Biochemist: The target is a DUF4402 domain-containing protein from an Alphaproteobacteria bacterium, with this sequence: MGIMRTAATVALSTAMLAGTAIAPAFAATNGSVGASSTGTATVTAFVGSLVRVTAVDDLALGTWTGTGALETSDSVCIWTTTGGYNVTATGSGVGGGFSLSNGASGTLDYAVKWDDAPTSSTLAAMTSGTALTGQVSGANTTDCNAGSSLTATVGVEITETDLTAADSGSYTGVLTLLIAPE

The starting minibinder is: QDARLYIIILYYDEYDEDSLKKLEKAMEESLKALASKLTPEQRKMVEEQFKEKLEKAREEAKKKKQ

Here is the predicted structure of the unmutated complex.
């Protein structure tokens, strides 16, 4: 019969110390921003603590083949000094909406989803500008053990209905994720 | 249709002026890096969002000083 009472106490002490003494900062880049499939750079902004995001490409939803939705997801590393966080998503559409643009009057809405687990199939839908609270990072290191132990999943989807109605062409947009400790 | 979504990730955990200046600089650098990939309308929307996020963060910083 194993008793975990002592381990919980040790964990609390470690969390308190990590927030004040040890924060190797990584890695605001020289103006680099989110991922693409061929040249993506991850942007990490430092505001008093460290967030490491790994394996983030642009979310290339691809070319629609005429049926079905377009969807993709990516697993990311979220490490915080407190272990808890909230995430707020906003898009580049009207009013910060989740919509892509073809550079003219054409737009294409997408849905954004999040879960604080890697490779999740139970993603929670997000509303632009509304914080998704109560998220928990499971990261033990600032880079999730060099990316081998990622912590969260971001997913996006464009419905078949919206794709069917859209003019042909290339659609792009920007998704901004703001991560704050809790 | 061909769809691509660029991602900007921002974070902070303190409400002080040094941290807010770093956030503002990251915002500016993110927009510079994406400048050739965005329409003028998208760039303007992201700039407006960044301004709003900074204003809210500064307002929260005032509350925490009470």
């Amino acid at each position: 019969m194993g008793i975990m009472r002592t381990a919980a106490t040790v964990a609390l002490s470690t969390a308190m110390l990590a927030g004040t003494a040890i924060a190797p900062a990584f890695a605001a880049t020289n103006g680099s921003v989110g991922a693409s499939s061929t040249g993506t750079a991850t942007v990490t902004a430092f505001v008093g603590s460290l967030v490491r995001v790994t394996a983030v490409d642009d979310l290339a939803l691809g070319t629609w083949t005429g049926t079905g939705a377009l969807e993709t997801s990516d697993s990311v590393c979220i490490w915080t000094t407190t272990g808890g966080y909230n995430v707020t998503a906003t898009g580049s559409g009207v009013g910060g909406g989740f919509s892509l643009s073809n550079g003219a009057s054409g737009t294409l809405d997408y849905a954004v989803k999040w879960d604080d687990a890697p490779t999740s199939s139970t993603l929670a839908a997000m509303t632009s500008g509304t914080a998704l609270t109560g998220q928990v990072s499971g990261a033990n290191t600032t880079d999730c053990n060099a990316g081998s132990s990622l912590t969260a999943t971001v997913g996006v989807e464009i419905t078949e209905t919206d794709l069917t109605a859209a003019d042909s062409g290339s659609y792009t947009g920007v998704l901004t994720l703001l991560i704050a400790p809790e | 249709q061909d769809a691509r979504l660029y991602i900007i990730i921002l974070y902070y955990d303190e409400y002080d002026e040094d941290s807010l200046k770093k956030l503002e600089k990251a915002m500016e650098e993110s927009l510079k890096a994406l400048a050739s990939k965005l329409t003028p309308e998208q760039r303007k929307m992201v700039e407006e969002q960044f301004k709003e996020k900074l204003e809210k963060a500064r307002e929260e910083a005032k509350k925490k000083k009470q």

Structural biologist: Every complex we discuss is a model, and the binding outcomes are predictions drawn from those models, not measurements.

Biochemist: The first trial is Y12I, in the binder's strand. What does the tyrosine touch, and how does isoleucine fare?

Structural biologist: Y12 lies against target L178 and forms backbone hydrogen bonds with I179. The replacement is predicted to improve binding and is kept. I12 retains that pairing and meets target A180, while a shift in pose brings binder I7 against target L177 and binder L10 against target T176. Isoleucine favors strands, which may help this one settle.

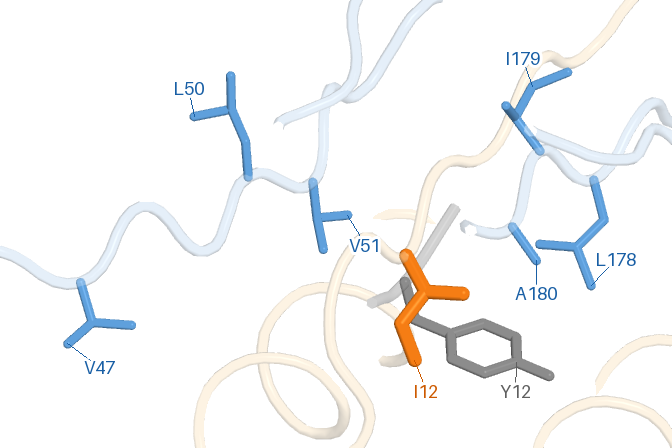
Y12I near target L178, I179 and A180, with the old side chain gray, the new one orange and target residues blue. Throughout, dashed lines are the polar contacts of just the one model drawn; only those that persist from model to model count as bonds in the text.

Biochemist: What about R4S, earlier in that strand?

Structural biologist: R4 makes a salt bridge to target D58 and pairs with the backbone of Y171 and G173. With serine, the modelled interaction gets much weaker. The binder shifts, and S4 only grazes target V51 and I179. Losing the charge pair may loosen the strand's alignment.

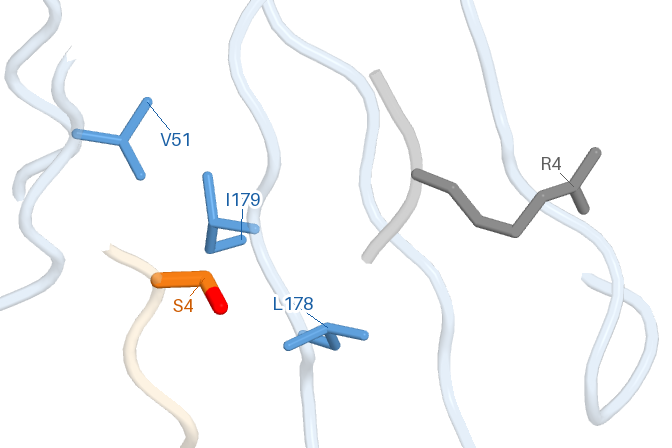
R4S beside target V51, L178 and I179, with the old binder overlaid on the new pose.

Biochemist: And E14Y, in the loop after the strand?

Structural biologist: E14 has no lasting contact with the target, yet the variant scores far below the best design so far. No reliable placement of the binder emerges, so the contacts cannot explain why.

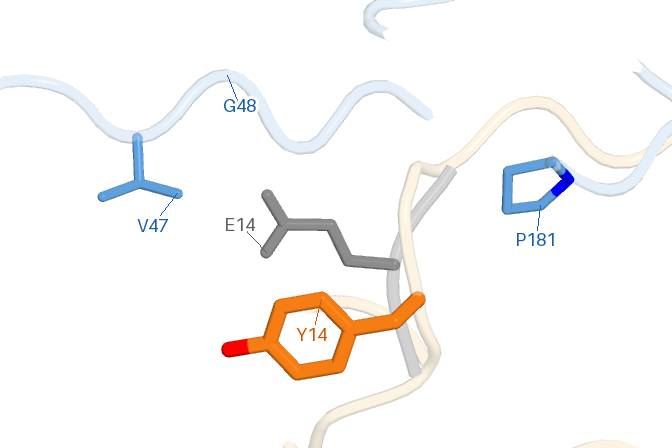
E14Y near target V47, G48 and P181, with the variant overlaid on the earlier pose.

Biochemist: How does L10Y do?

Structural biologist: Binder L10 rests on target T176 and L178, and its backbone pairs with L177 and I179. Tyrosine makes a much poorer predicted binder. It keeps the pairing and T176 but loses L178, and as the pose shifts, binder R4 loses its salt bridge. The ring may be too bulky here.

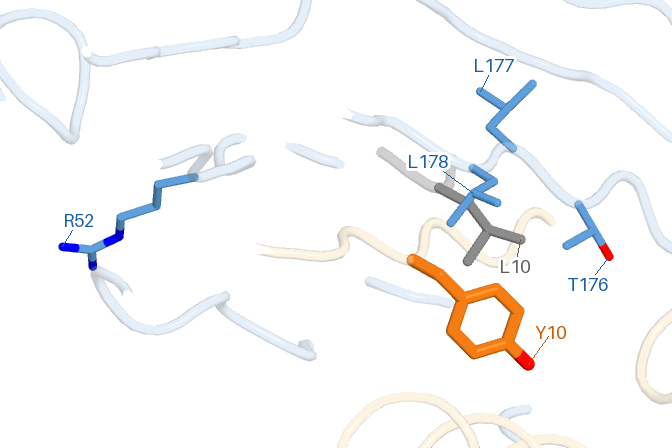
L10Y with target R52, T176, L177 and L178.

Biochemist: Suppose R4L, I12L, D13G and E14P come together.

Structural biologist: Binder R4 holds target D58, Y171 and G173, I12 meets I179 and A180, and D13 touches S49 and L50, while E14 has no steady partner. The set is predicted to impair binding severely. Binder L4 now pairs with target I179 and binder L12 with target Y171, as though the strand has turned end for end. No single replacement can be blamed.

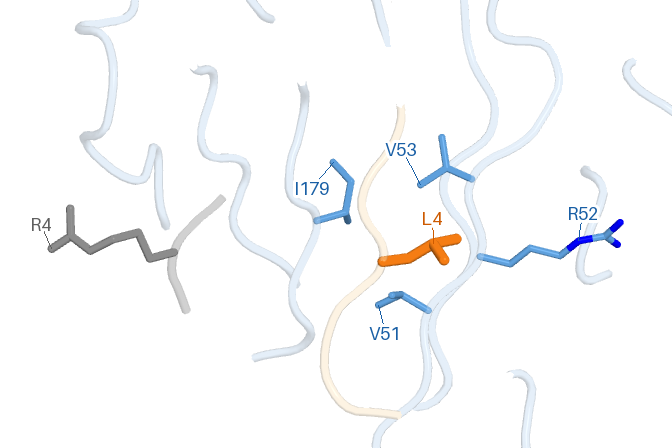
R4L beside target V51, R52, V53 and I179, with the old binder overlaid on the new pose.

Biochemist: Next comes L10I, with S30N, K37Y and Q42L in the helices.

Structural biologist: Binder L10 lies on target T176 and L178, S30 has no regular contact, and K37 brushes T172. Binder Q42 touches target S92 and hydrogen-bonds to the T172 backbone. This combination scores below the best design so far. In a different pose, binder I10 sits among target L59, L100, Y110 and L175, and binder N30 bonds to T90, G91 and T176. Those gains apparently fail to make up for the original arrangement.

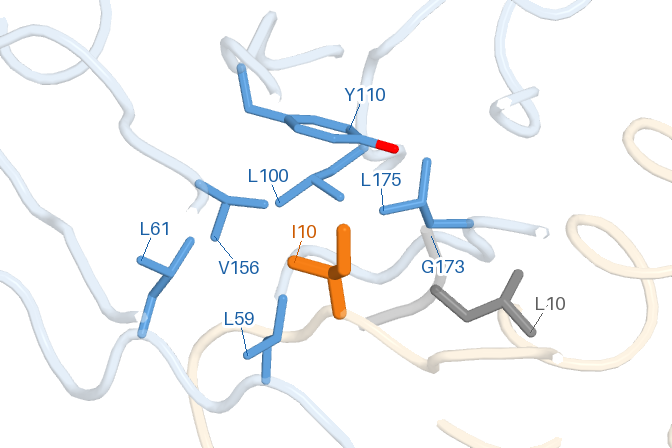
L10I among target L59, L100, Y110 and L175, with the old binder overlaid on the new pose.

Biochemist: What happens with Q1N at the binder's tip?

Structural biologist: Q1 hydrogen-bonds to the backbone of target W64, L163 and A166, and nestles against D167, S168 and Y171. The modelled interaction becomes far weaker. The binder adopts another pose, leaving N1 without a steady partner. In this design, the shorter amide may be unable to reach the same backbone groups.

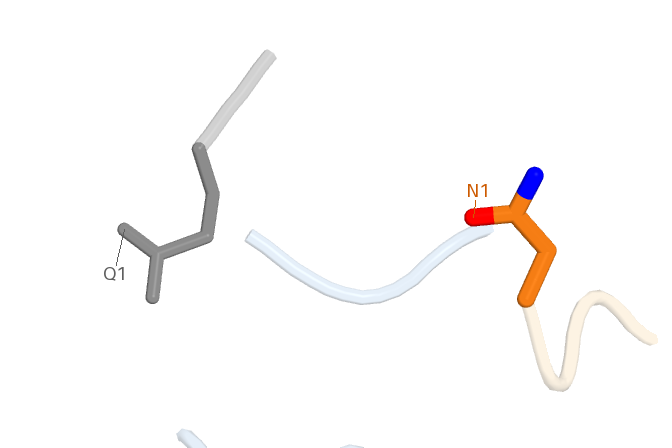
Q1N with the old binder overlaid on the new pose and no target residue close enough to draw.

Biochemist: Then L34V, in the first helix?

Structural biologist: Binder L34 leans on target V174. Valine gives a better predicted binder and is carried forward. It keeps V174 and adds target V56, while binder Y15 reaches target P181. A smaller hydrophobic side chain may let the helix sit more comfortably.

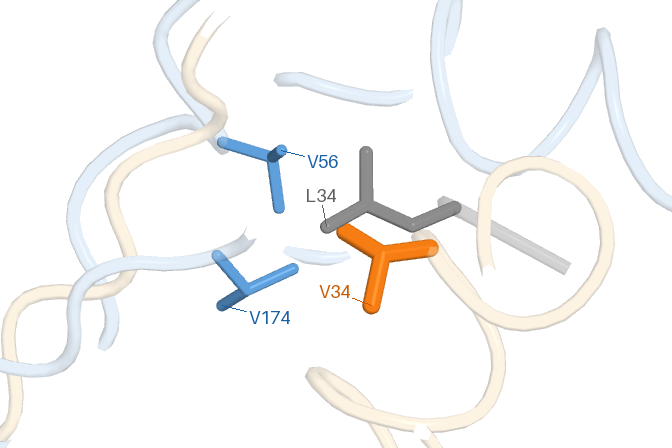
L34V with target V56 and V174.

Biochemist: How about D2G, D13P, M45N and K53M together?

Structural biologist: Binder D2 hydrogen-bonds to target T63 and pairs with G169 and Y171, and D13 touches S49. In the second helix, M45 lies along target S92 and V94 to G96, while K53 bonds to T90 and touches L178. The modelled interaction gets stronger, so all four stay.

Binder G2 keeps the backbone pairing, P13 meets target G48, and N45 hydrogen-bonds to the backbone of target S92 and G93. Binder M53 covers target T90, T176 and L178. An amide plausibly suits the exposed loop backbone, and methionine the strand surface, but their contributions cannot be separated.

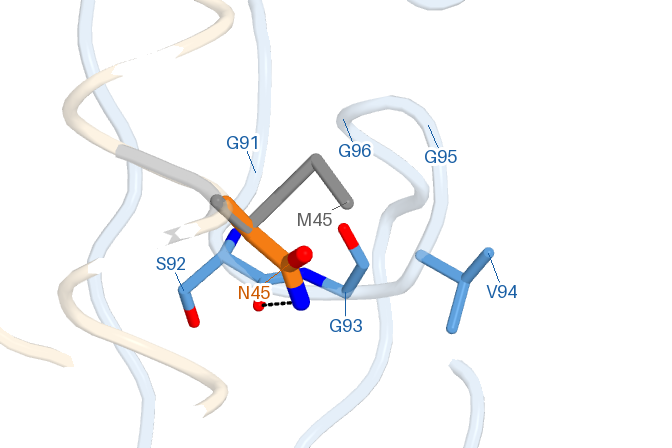
M45N beside the target stretch from G91 to G96.

Biochemist: Staying in that helix, what does Q49T do?

Structural biologist: Binder Q49 rests against target T90 and G96. Predicted binding is about unchanged, and glutamine stays. Threonine only skims that area, and in the shifted pose binder M53 trades target T176 for T88. The glutamine's contacts seem dispensable.

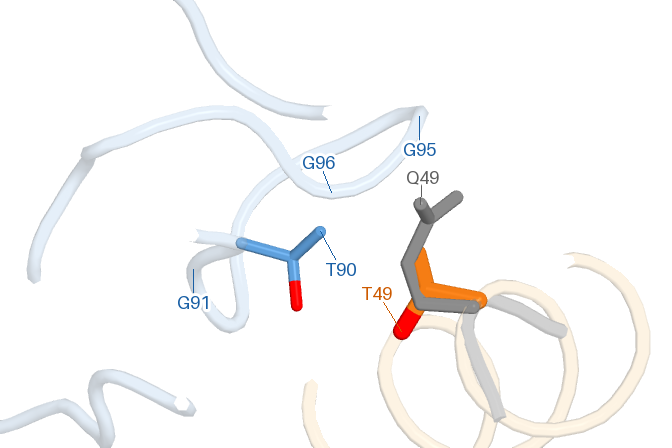
Q49T with target T90, G91, G95 and G96.

Biochemist: What does Q1N do in the present design?

Structural biologist: Here Q1 just pairs with the backbone of target W64 and touches S168. The variant scores level with the best design so far and is not adopted. N1 keeps both contacts and bonds to the target's G169 backbone. Glutamine now has fewer contacts to lose, which may explain why the same replacement mattered so much earlier.

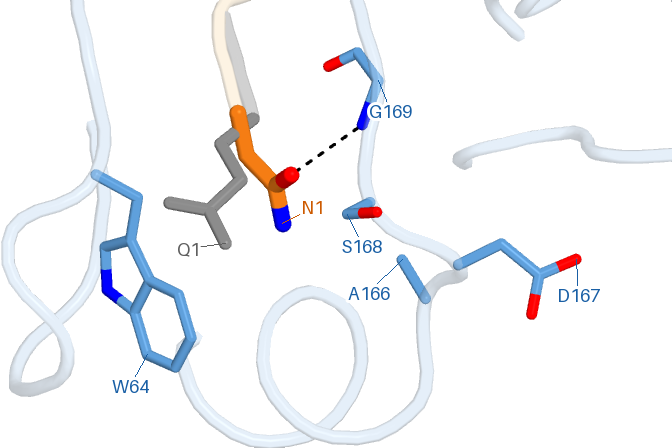
Q1N with target W64, S168 and G169.

Biochemist: And L5I, back in the strand?

Structural biologist: Binder L5 sits in a largely hydrophobic pocket of target Y110, V156, G173, V174 and L175. The modelled interaction is about as strong as before, and leucine remains. I5 touches target L100, Y110, V156 and L175, so either aliphatic shape seems to fit.

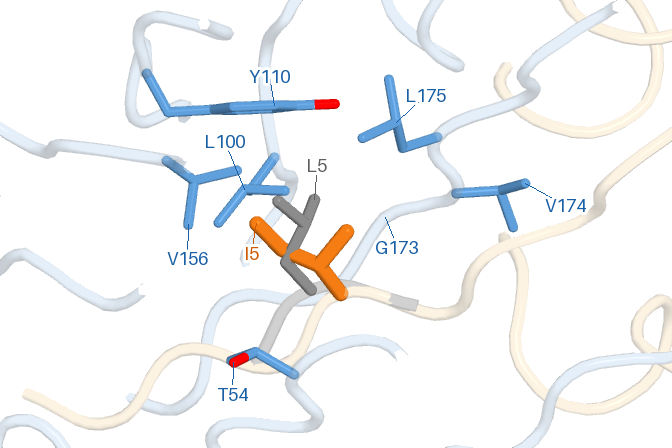
L5I among target L100, Y110, V156 and L175.

Biochemist: Take Q1Y, L5F, I8L and Y11F as a group.

Structural biologist: Binder Q1 meets target W64 and S168, L5 fills that pocket, and I8 lies on V174 and T176. Binder Y11 touches target F46, W79, T80 and I179, and hydrogen-bonds to the W79 backbone. Together the replacements are predicted to impair binding.

Binder F5 stays in the pocket and L8 keeps the isoleucine's contacts. However, Y1 loses the backbone bond to target W64, and F11, lacking a hydroxyl, loses the bond to W79 and turns toward R52, V53 and I78. Those losses may contribute, though neither is tested alone.

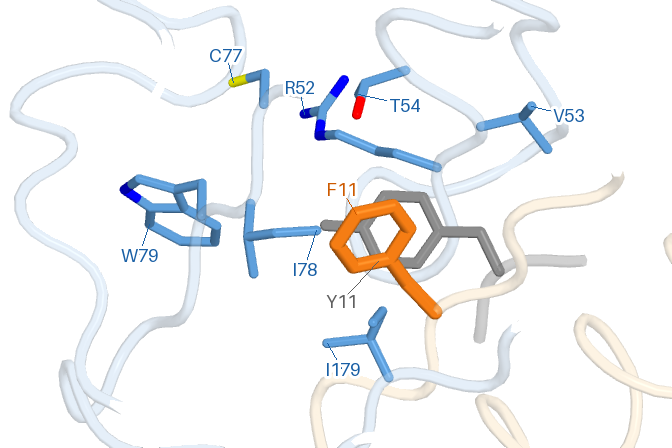
Y11F with target R52, V53, I78, W79 and I179.

Biochemist: What about L38Q, between the helices?

Structural biologist: Binder L38 touches target G173 and V174. Glutamine makes no real difference to predicted binding and is not kept. It still reaches V174, suggesting that this spot tolerates a polar side chain.

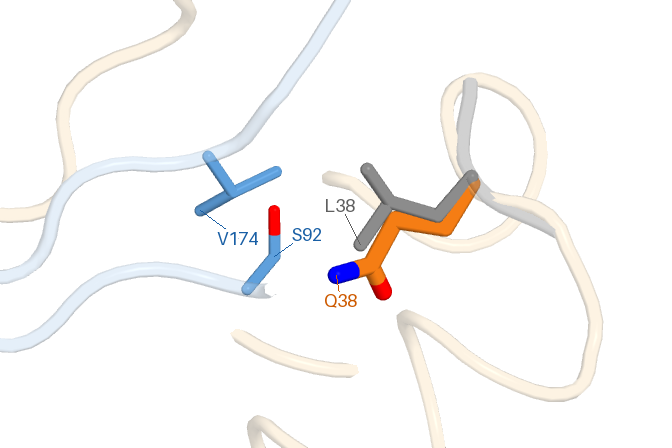
L38Q near target S92 and V174, with the old binder overlaid on the new pose.

Biochemist: Now consider L5N, Y6H, I8Y and L23K.

Structural biologist: Binder L5 occupies the pocket, Y6 touches target A55 and T172, and I8 touches V174 and T176. Both Y6 and I8 also pair with the target's backbone, while binder L23 merely brushes L178. The variant is a far poorer predicted binder, and the model cannot place it with any certainty. A polar amide in the hydrophobic pocket is a plausible cause, but any of the four could contribute.

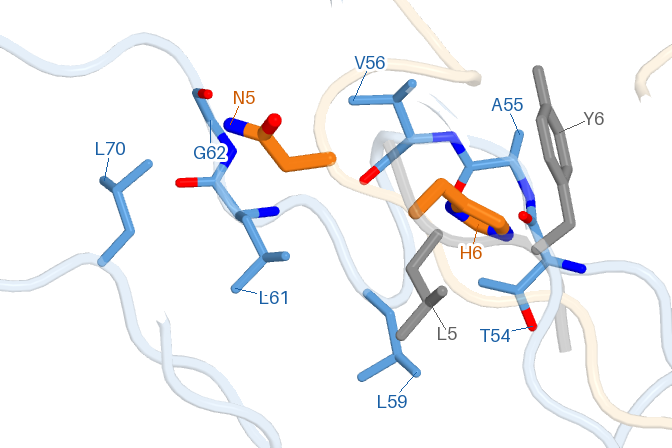
L5N and Y6H near target A55, V56, L59 and L61, with the variant overlaid on the earlier pose.

Biochemist: How does P13Y fare?

Structural biologist: Binder P13 touches target G48. Tyrosine scores about the same, so proline stays. The ring spreads across target V47, G48, L50 and W79, but a broader contact with this loop region brings no evident predicted gain.

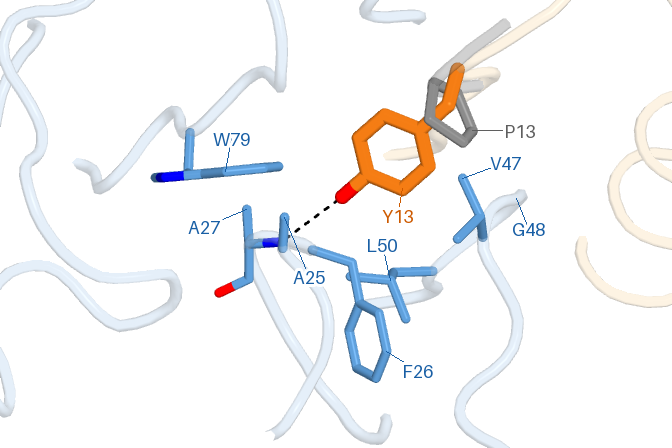
P13Y with target V47, G48, L50 and W79.

Biochemist: And L5H on its own?

Structural biologist: The leucine still lies among target Y110, V156 and G173 to L175. With histidine, the modelled interaction gets weaker. The pose shifts, and H5 touches target L100, Y110 and V156 but no longer G173 to L175. A polar ring probably suits this pocket less well than leucine or isoleucine.

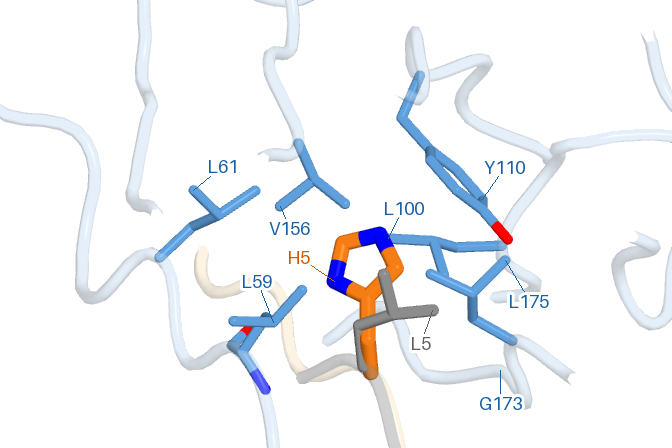
L5H among target L100, Y110, V156 and L175.

Biochemist: Which design comes out best overall?

Structural biologist: The one carrying D2G, Y12I, D13P, L34V, M45N and K53M. It scores far above the start, and its interface is modelled with confidence. Its sequence is: QGARLYIIILYIPEYDEDSLKKLEKAMEESLKAVASKLTPEQRKNVEEQFKEMLEKAREEAKKKKQ

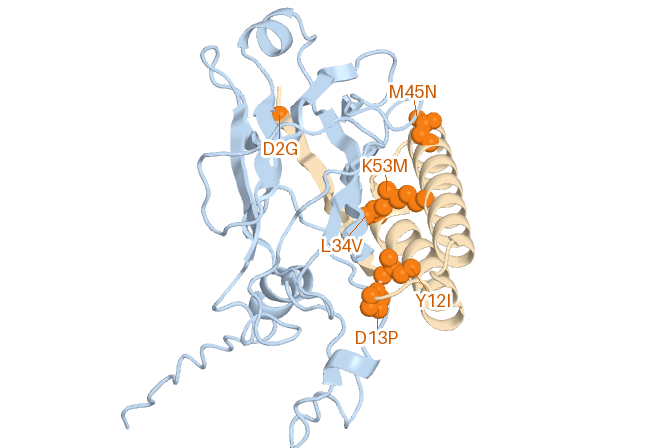
The whole final complex, with the target pale blue, the binder pale orange and side chains that differ from the start as orange spheres.

Biochemist: So what does this target want from a binder?

Structural biologist: The predictions favor a strand whose even positions, 2 through 12, pair with the target's backbone from G169 to I179. Along it, they favor leucine or isoleucine at binder position 5, in the pocket by target Y110, V156 and L175, with leucine at 10 and isoleucine at 12. Hydrophobic binder residues I7, I8 and I9 add contacts, and Y11 bonds to target W79, though none is tested alone. Arginine is preferred to serine at 4, even though its salt bridge is absent from the final model.

From the helices, the models favor a small hydrophobic residue at 34 against target V174. Binder N45 by the target's S92 loop and M53 over T90, T176 and L178 are supported only as part of a group. Binder positions 13, 38 and 49 appear more forgiving, while the tolerance of position 1 depends on the rest of the design.

The predictions argue against histidine at 5, tyrosine at 10 or 14, and combinations that pull the strand out of its backbone pairing.